The starting design was a helical minibinder of 87 residues, set against the bacterial co-chaperonin GroES.

Target sequence: MKVKPLGNRILVKKIEEEERRTAGGIVLPESVKDEKAVKGEVVALGTGEKFEMKVGDTVLISAYSGTEIRIGEEKHLLVKTTDVLAIVEG

Starting binder: SSDEEALAMFLHSMIVAAAEDDIDEVLDELEAYVREEMGGDDAATRRELREIAREFGEYFAEVFDELTPAQQRGGREFLRRLRRRIS

Predicted structure:
């Protein structure tokens, strides 16, 4: 049986931001990074209908939205489509 | 293995859905999805739902300490109601 996220949810592979560095090479603390959105690649659509994104798209997701799950060594997010802020067409 | 990862994702999405949505609606959706995958065969659907319940119970226990309180409560109630539907 082919399996998908349940409902109007998508599975997103997080796109890790490069570390931000000052001119002196200092890595910025995590608290500076936590206030915005998360980028990710759509890797699966759920069992719902009428998805506006497709597998392979890059999406921007509300900060602190979704549930992290570990798939292999990579972190993924299970996200309701209503928490998707933007779709970057691939 | 990719089959194990896909199964884990599927089971985890049930926990998430049970915490976020009405549990009976989530169960109706699960049942409809499985029925479609089984070609409308009621007996095959029931057998697959029993297997899913068993796999969910094992997975839920494995990840329980990593879940939020809402996910812990939702998952527990989801499993209880799923078992009732297929008993």

Binder helix 1 lay across a hydrophobic patch formed by target V3, P5, L11, I69, I71 and L78, and its acidic E20 and D21 reached target R9 and K80. Helix 2 ran alongside the target's N-terminal segment and T47. The structures and effects described here come from a structural model, and are plausible but untested predictions. Each round mutated the baseline, meaning the best design up to that point.

## Round 1

M9F, F10Q, S13F and A17W all altered helix 1. M9 had nestled among target V3, K4, P5, L11, I69 and I71, and F10 against V3. S13 had met target P5 and L78 and hydrogen-bonded to the L6 backbone, while A17 grazed L6 and R9. The set was expected to reduce affinity. No reliable binding arrangement emerged, perhaps because three new aromatic rings crowded the helix off the target.

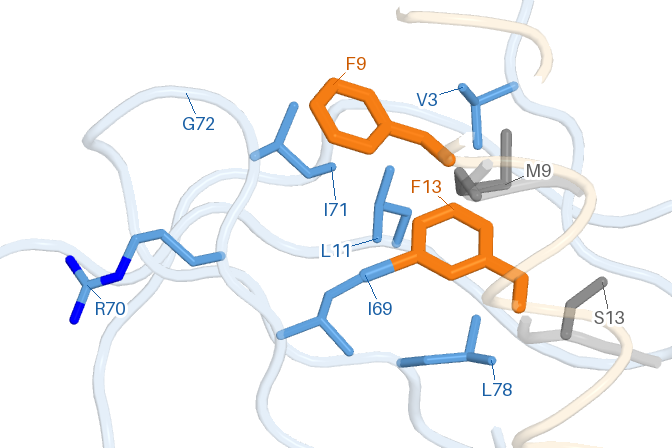
M9F and S13F near target V3, L11, I69 and L78, with old side chains gray, new ones orange and target residues blue. These views use one predicted model apiece and draw its polar contacts as dashes; the text counts only contacts that most of the models share.

## Round 2

E5M replaced a glutamate resting on target I71, and S13Y replaced the serine bonded to the target backbone. Together they were expected to reduce affinity, and the binder's position became uncertain. Methionine should suit a hydrophobic neighbor, so the bulky tyrosine seemed the likelier cause.

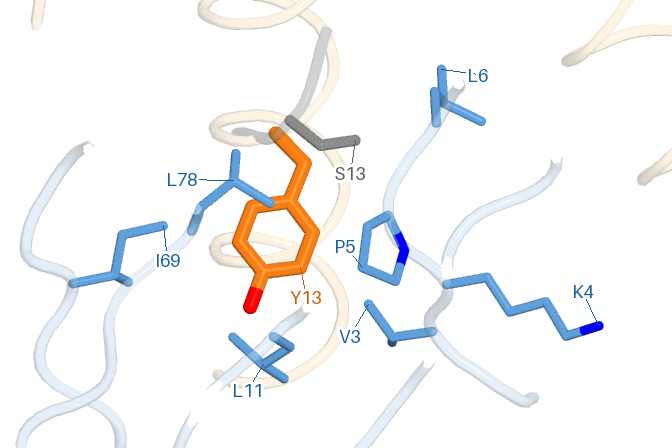
S13Y beside target P5, L6 and L78.

## Round 3

This round combined E20R, E29S, Y33M and E37I. E20 had paired with target R9, and E37 had touched M1. E29 had hydrogen-bonded to target T47 and the G7 backbone, and Y33 to the K2 backbone. A reduction in affinity was expected, with no dependable placement. Arginine would repel target R9, methionine lacks tyrosine's hydroxyl, and serine may have been too short to stand in for glutamate.

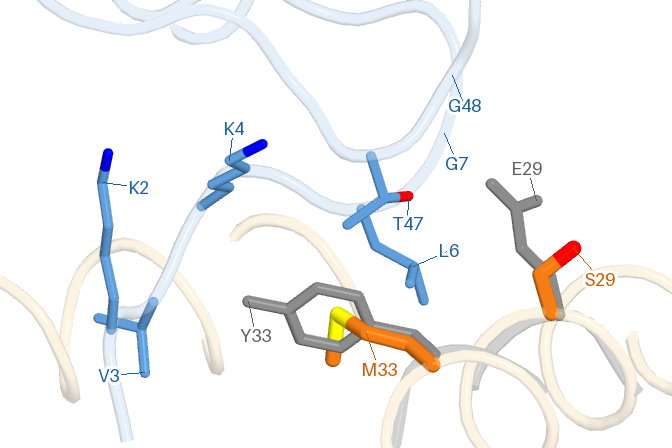
Y33M and E29S, overlaid on the baseline pose, near target K2, G7 and T47.

## Round 4

E5D shortened the side chain on target I71, and D21N neutralized an aspartate salt-bridged to target R9 and K80. Alongside came E48I, at a residue just brushing target M1, and E66G, at one without a steady contact. The variant was expected to reduce affinity and could not be placed reliably. The lost charge may have mattered, as may a flexible glycine in helix 3.

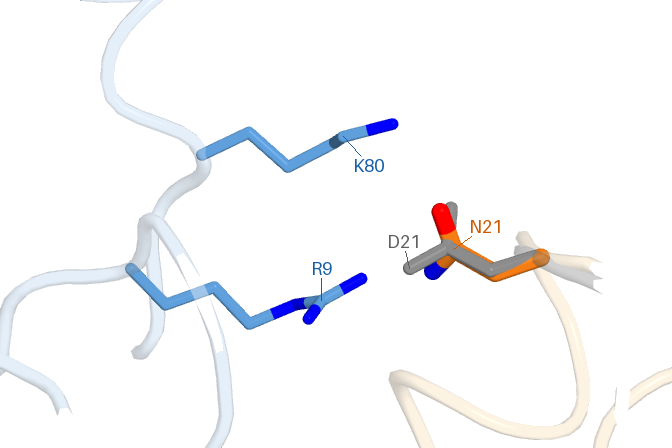
D21N, overlaid on the baseline pose, with target R9 and K80.

## Round 5

F10I removed the ring against target V3, and S13V removed the hydroxyl beside target P5, L6 and L78. The expected effect was reduced affinity, and the binding mode was unclear. Valine is only modestly larger than serine but has no side-chain hydrogen bond to offer, and both new residues are β-branched, which helices tend to disfavor.

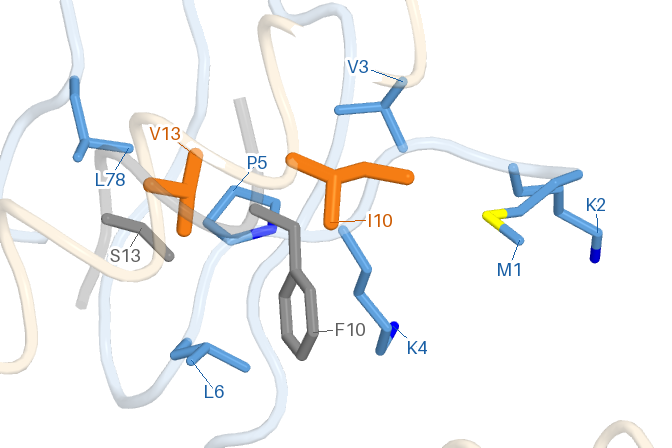
S13V and F10I near target V3, P5, L6 and L78.

## Round 6

F10R and S13L changed the same two contact residues, joined by V26I, at a residue skimming target L6, and E66D, at one with no lasting contact. These mutations were expected to reduce affinity. The model found no convincing complex, possibly because a charge now faced target V3 and leucine could not replace serine's hydrogen bond.

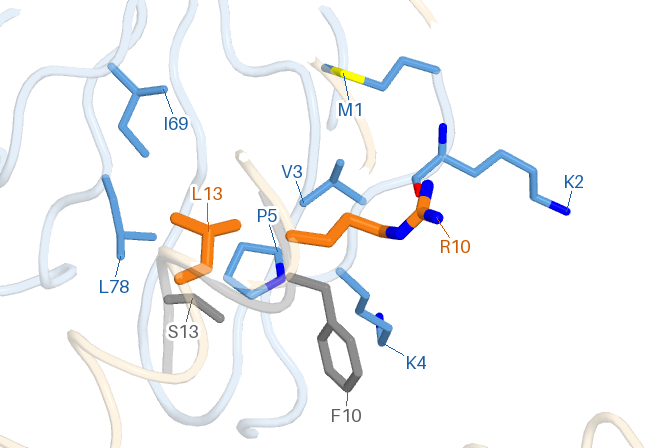
S13L and F10R near target V3, P5 and L78.

## Round 7

M14I and L30F altered two residues that only lightly touched target L6. The pair was expected to reduce affinity, leaving the pose unresolved. Such slight contacts did not explain the result, though the new shapes may have disturbed packing between the binder's helices.

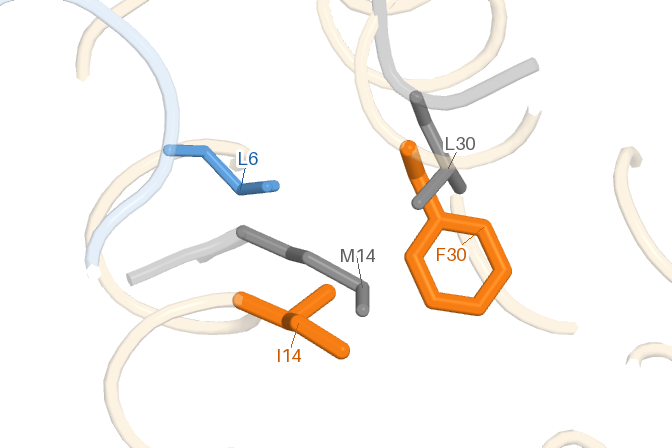
M14I and L30F around target L6.

## Round 8

H12F replaced a histidine lying against target I69 and L78. E29R replaced the glutamate that touched target L6 and bonded to G7 and T47. Affinity was expected to be reduced, and no trustworthy arrangement appeared. Phenylalanine looked compatible with its neighbors, whereas arginine could not accept hydrogen bonds as glutamate does.

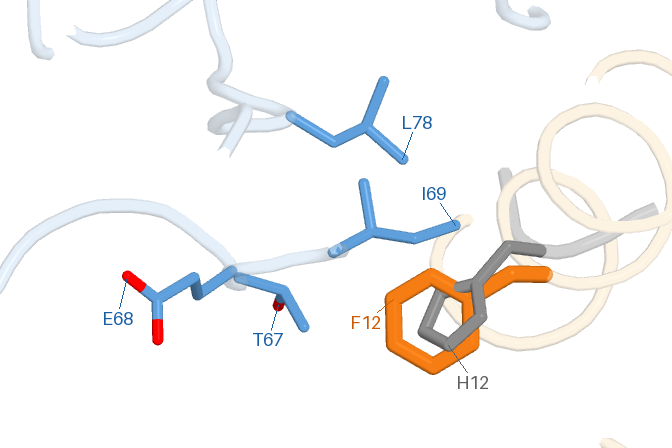
H12F beside target T67, I69 and L78.

## Round 9

S13R, E20D, E29Y and E48Q came together. S13 and E29 had bonded to the target backbone, E20 had paired with target R9, and E48 had grazed M1. The combination was expected to reduce affinity and gave no settled pose. Large residues at 13 and 29 may have disrupted the backbone bonds, and aspartate may have fallen short of target R9.

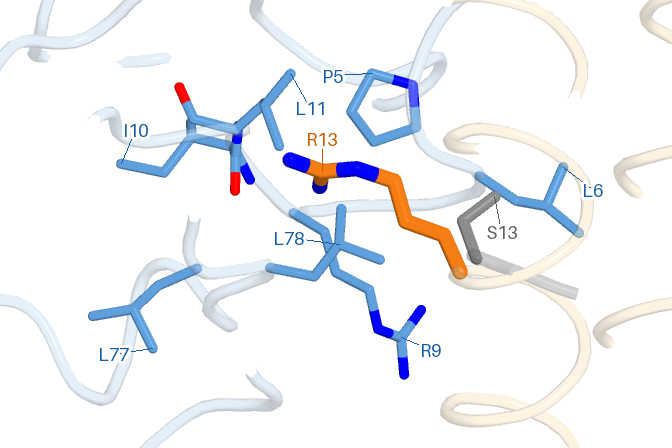
S13R, overlaid on the baseline pose, near target P5, L6, R9 and L78.

## Round 10

The mutations were E5K, L7F, E29R and Y33I. E5 had rested on target I71 and L7 had brushed V3, while E29 and Y33 had supplied the hydrogen bonds of helix 2. Reduced affinity was expected, with the binder's location in doubt. As in round 3, changing both 29 and 33 plausibly loosened that helix's hold.

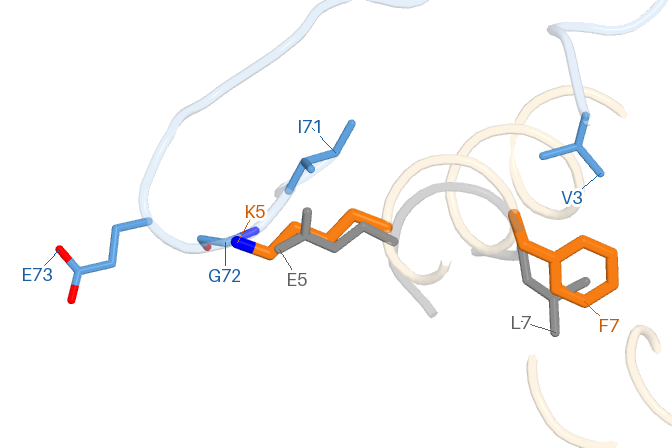
E5K and L7F, overlaid on the baseline pose, near target V3 and I71.

## Round 11

E20F and D21E changed the acidic pair facing target R9 and K80. This was expected to reduce affinity, and the complex was poorly defined. Phenylalanine could not form a salt bridge, and the longer glutamate may have fitted less well than aspartate.

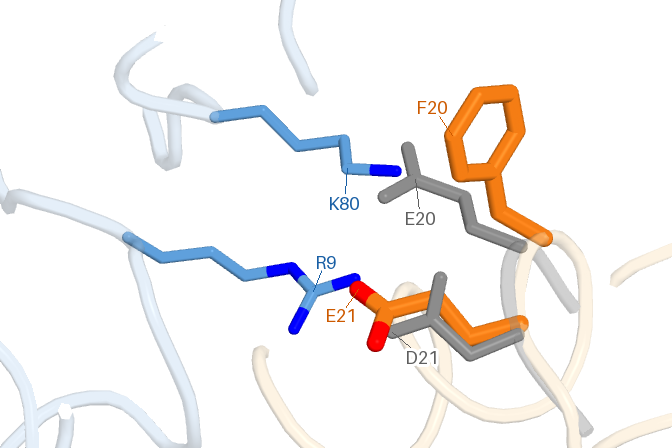
E20F and D21E, overlaid on the baseline pose, with target R9 and K80.

## Round 12

V26A trimmed a helix 2 residue that skimmed target L6, and G74A changed a helix 4 residue with no steady target contact. The pair was expected to enhance affinity greatly and became the baseline.

Neither alanine made a new contact. Elsewhere, binder M9 reached target L78, V16 reached R9 and A17 settled against L6, while E29 lost its bond to the G7 backbone. The benefit was probably indirect: alanine favors helices more than valine or glycine does, and may have steadied the fold.

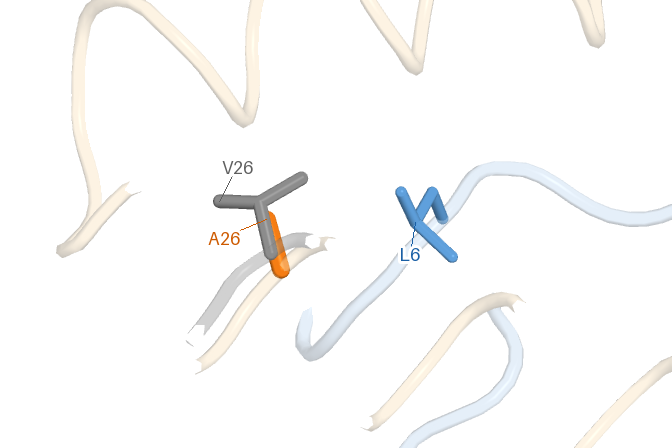
V26A beside target L6.

## Round 13

S13F replaced the serine bonded to the target L6 backbone, and E37L replaced the glutamate against target M1. A large reduction in affinity was expected, and no credible pose remained. Leucine seemed a reasonable partner for methionine, which pointed suspicion at the ring at 13.

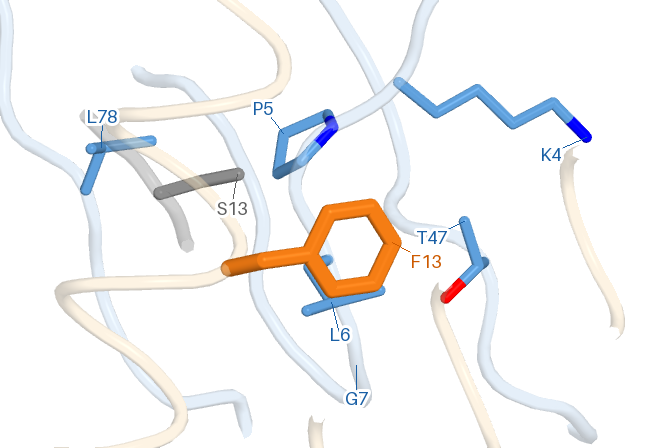
S13F, overlaid on the baseline pose, near target P5, L6 and L78.

## Round 14

S13F, at the same bonded serine, was now paired with D21Q, at the aspartate salt-bridged to target R9. These were expected to reduce affinity sharply. The binder again lacked a clear position, consistent with a poor fit at 13, although the lost charge could also have contributed.

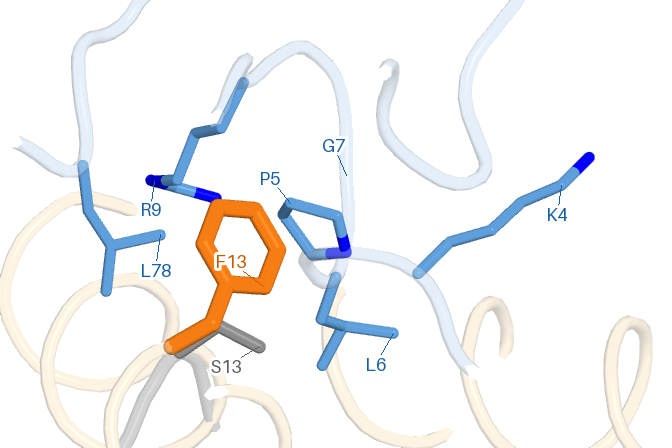
S13F, overlaid on the baseline pose, near target P5, L6, R9 and L78.

## Round 15

This round introduced E5L, A17F, I23V and E37Q. E5 had touched target I71, A17 had touched L6 and E37 had touched M1, while I23 had no steady contact. The set was expected to enhance affinity, and all four were carried forward.

L5 spread across target L11, I69, I71 and H76, and F17 covered L6, G7 and R9. Q37 stayed on target M1 and gained a hydrogen bond to the K2 backbone, while V23 remained clear of the target. Binder A8, F10 and H12 picked up target I71, M1 and T67 respectively, but M9 left I71 and L78, and V16 left R9. Broader hydrophobic coverage and the added bond probably helped, though no mutation was isolated.

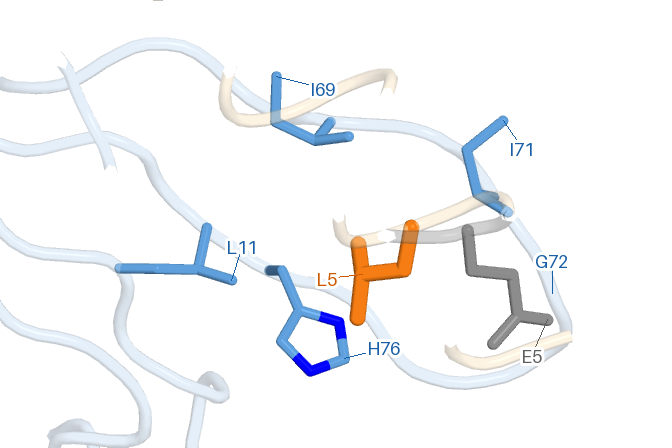
E5L among target L11, I69, I71 and H76.

## Round 16

A6T enlarged a residue grazing target V3, and F17Y added a hydroxyl to the ring over target L6, G7 and R9. The two were expected to reduce affinity substantially.

T6 now pressed against target V3, Y17 kept the same neighbors, and binder V16 gained target R9 and T67. These contacts did not explain the loss. Polar hydroxyls may have been buried without partners, or threonine may have weakened the helix.

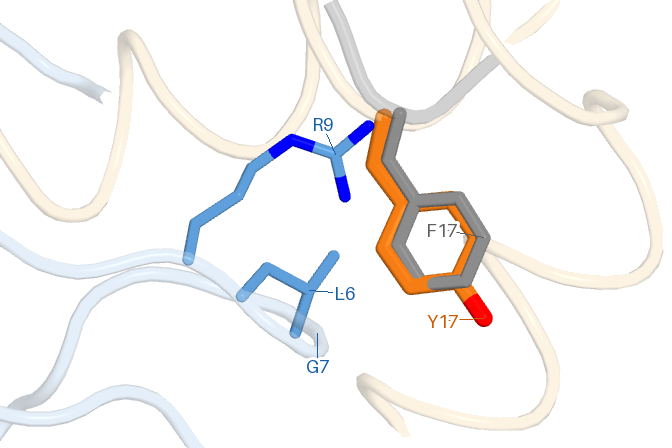
F17Y over target L6, G7 and R9.

## Round 17

F10M, S13R, F17Y and D21A were combined. F10 had contacted target M1 and V3, S13 had bonded to L6, F17 had covered L6, G7 and R9, and D21 had paired with R9 and K80. Affinity was expected to be greatly reduced, and the model could not place the binder reliably. Adding a bulky positive residue and removing an acid near the target's basic pair probably both hurt.

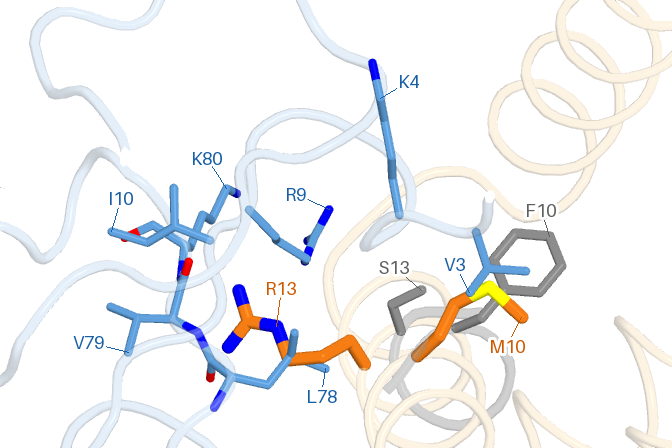
S13R and F10M, overlaid on the baseline pose, near target V3, R9 and L78.

## The resulting design

The best design came from round 15 and carried E5L, A17F, I23V, V26A, E37Q and G74A. Its interface was modelled with confidence, and the changes were expected to enhance affinity greatly over the start.

Final binder: SSDELALAMFLHSMIVFAAEDDVDEALDELEAYVREQMGGDDAATRRELREIAREFGEYFAEVFDELTPAQQRAGREFLRRLRRRIS

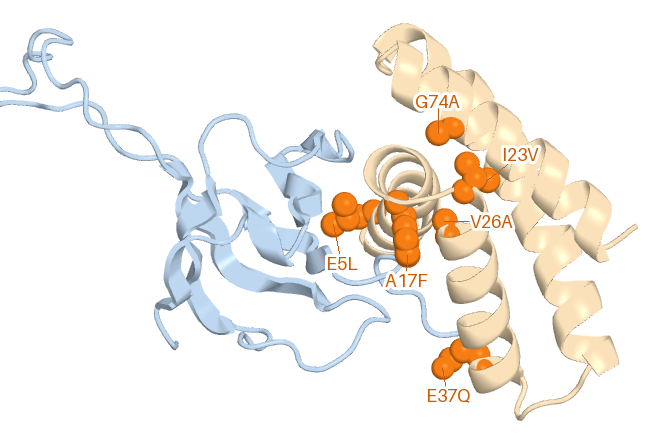
The final complex, with the target pale blue, the binder pale orange and the mutated side chains as orange spheres.

## What the target wants

The predictions favored a hydrophobic face on binder helix 1: leucine at 5 against target L11, I69 and I71, methionine at 9 against V3 and P5, and phenylalanines at 10 and 17 against V3 and L6. Within that face, they favored a small serine at 13, bonded to the target L6 backbone. Every variant replacing it fared worse, although each carried other mutations.

Around this core, the predictions favored acids at binder 20 and 21 for target R9 and K80, glutamate at 29 for T47, and tyrosine at 33 and glutamine at 37 for the K2 backbone. Alanines at 26 and 74 were favored as a pair, despite little direct contact.

The changes to avoid, by these predictions, were larger residues at 13, loss of the acidic pair and removal of the hydrogen-bonding groups on helix 2. Tyrosine at 17 also appeared only in much poorer variants, though never alone.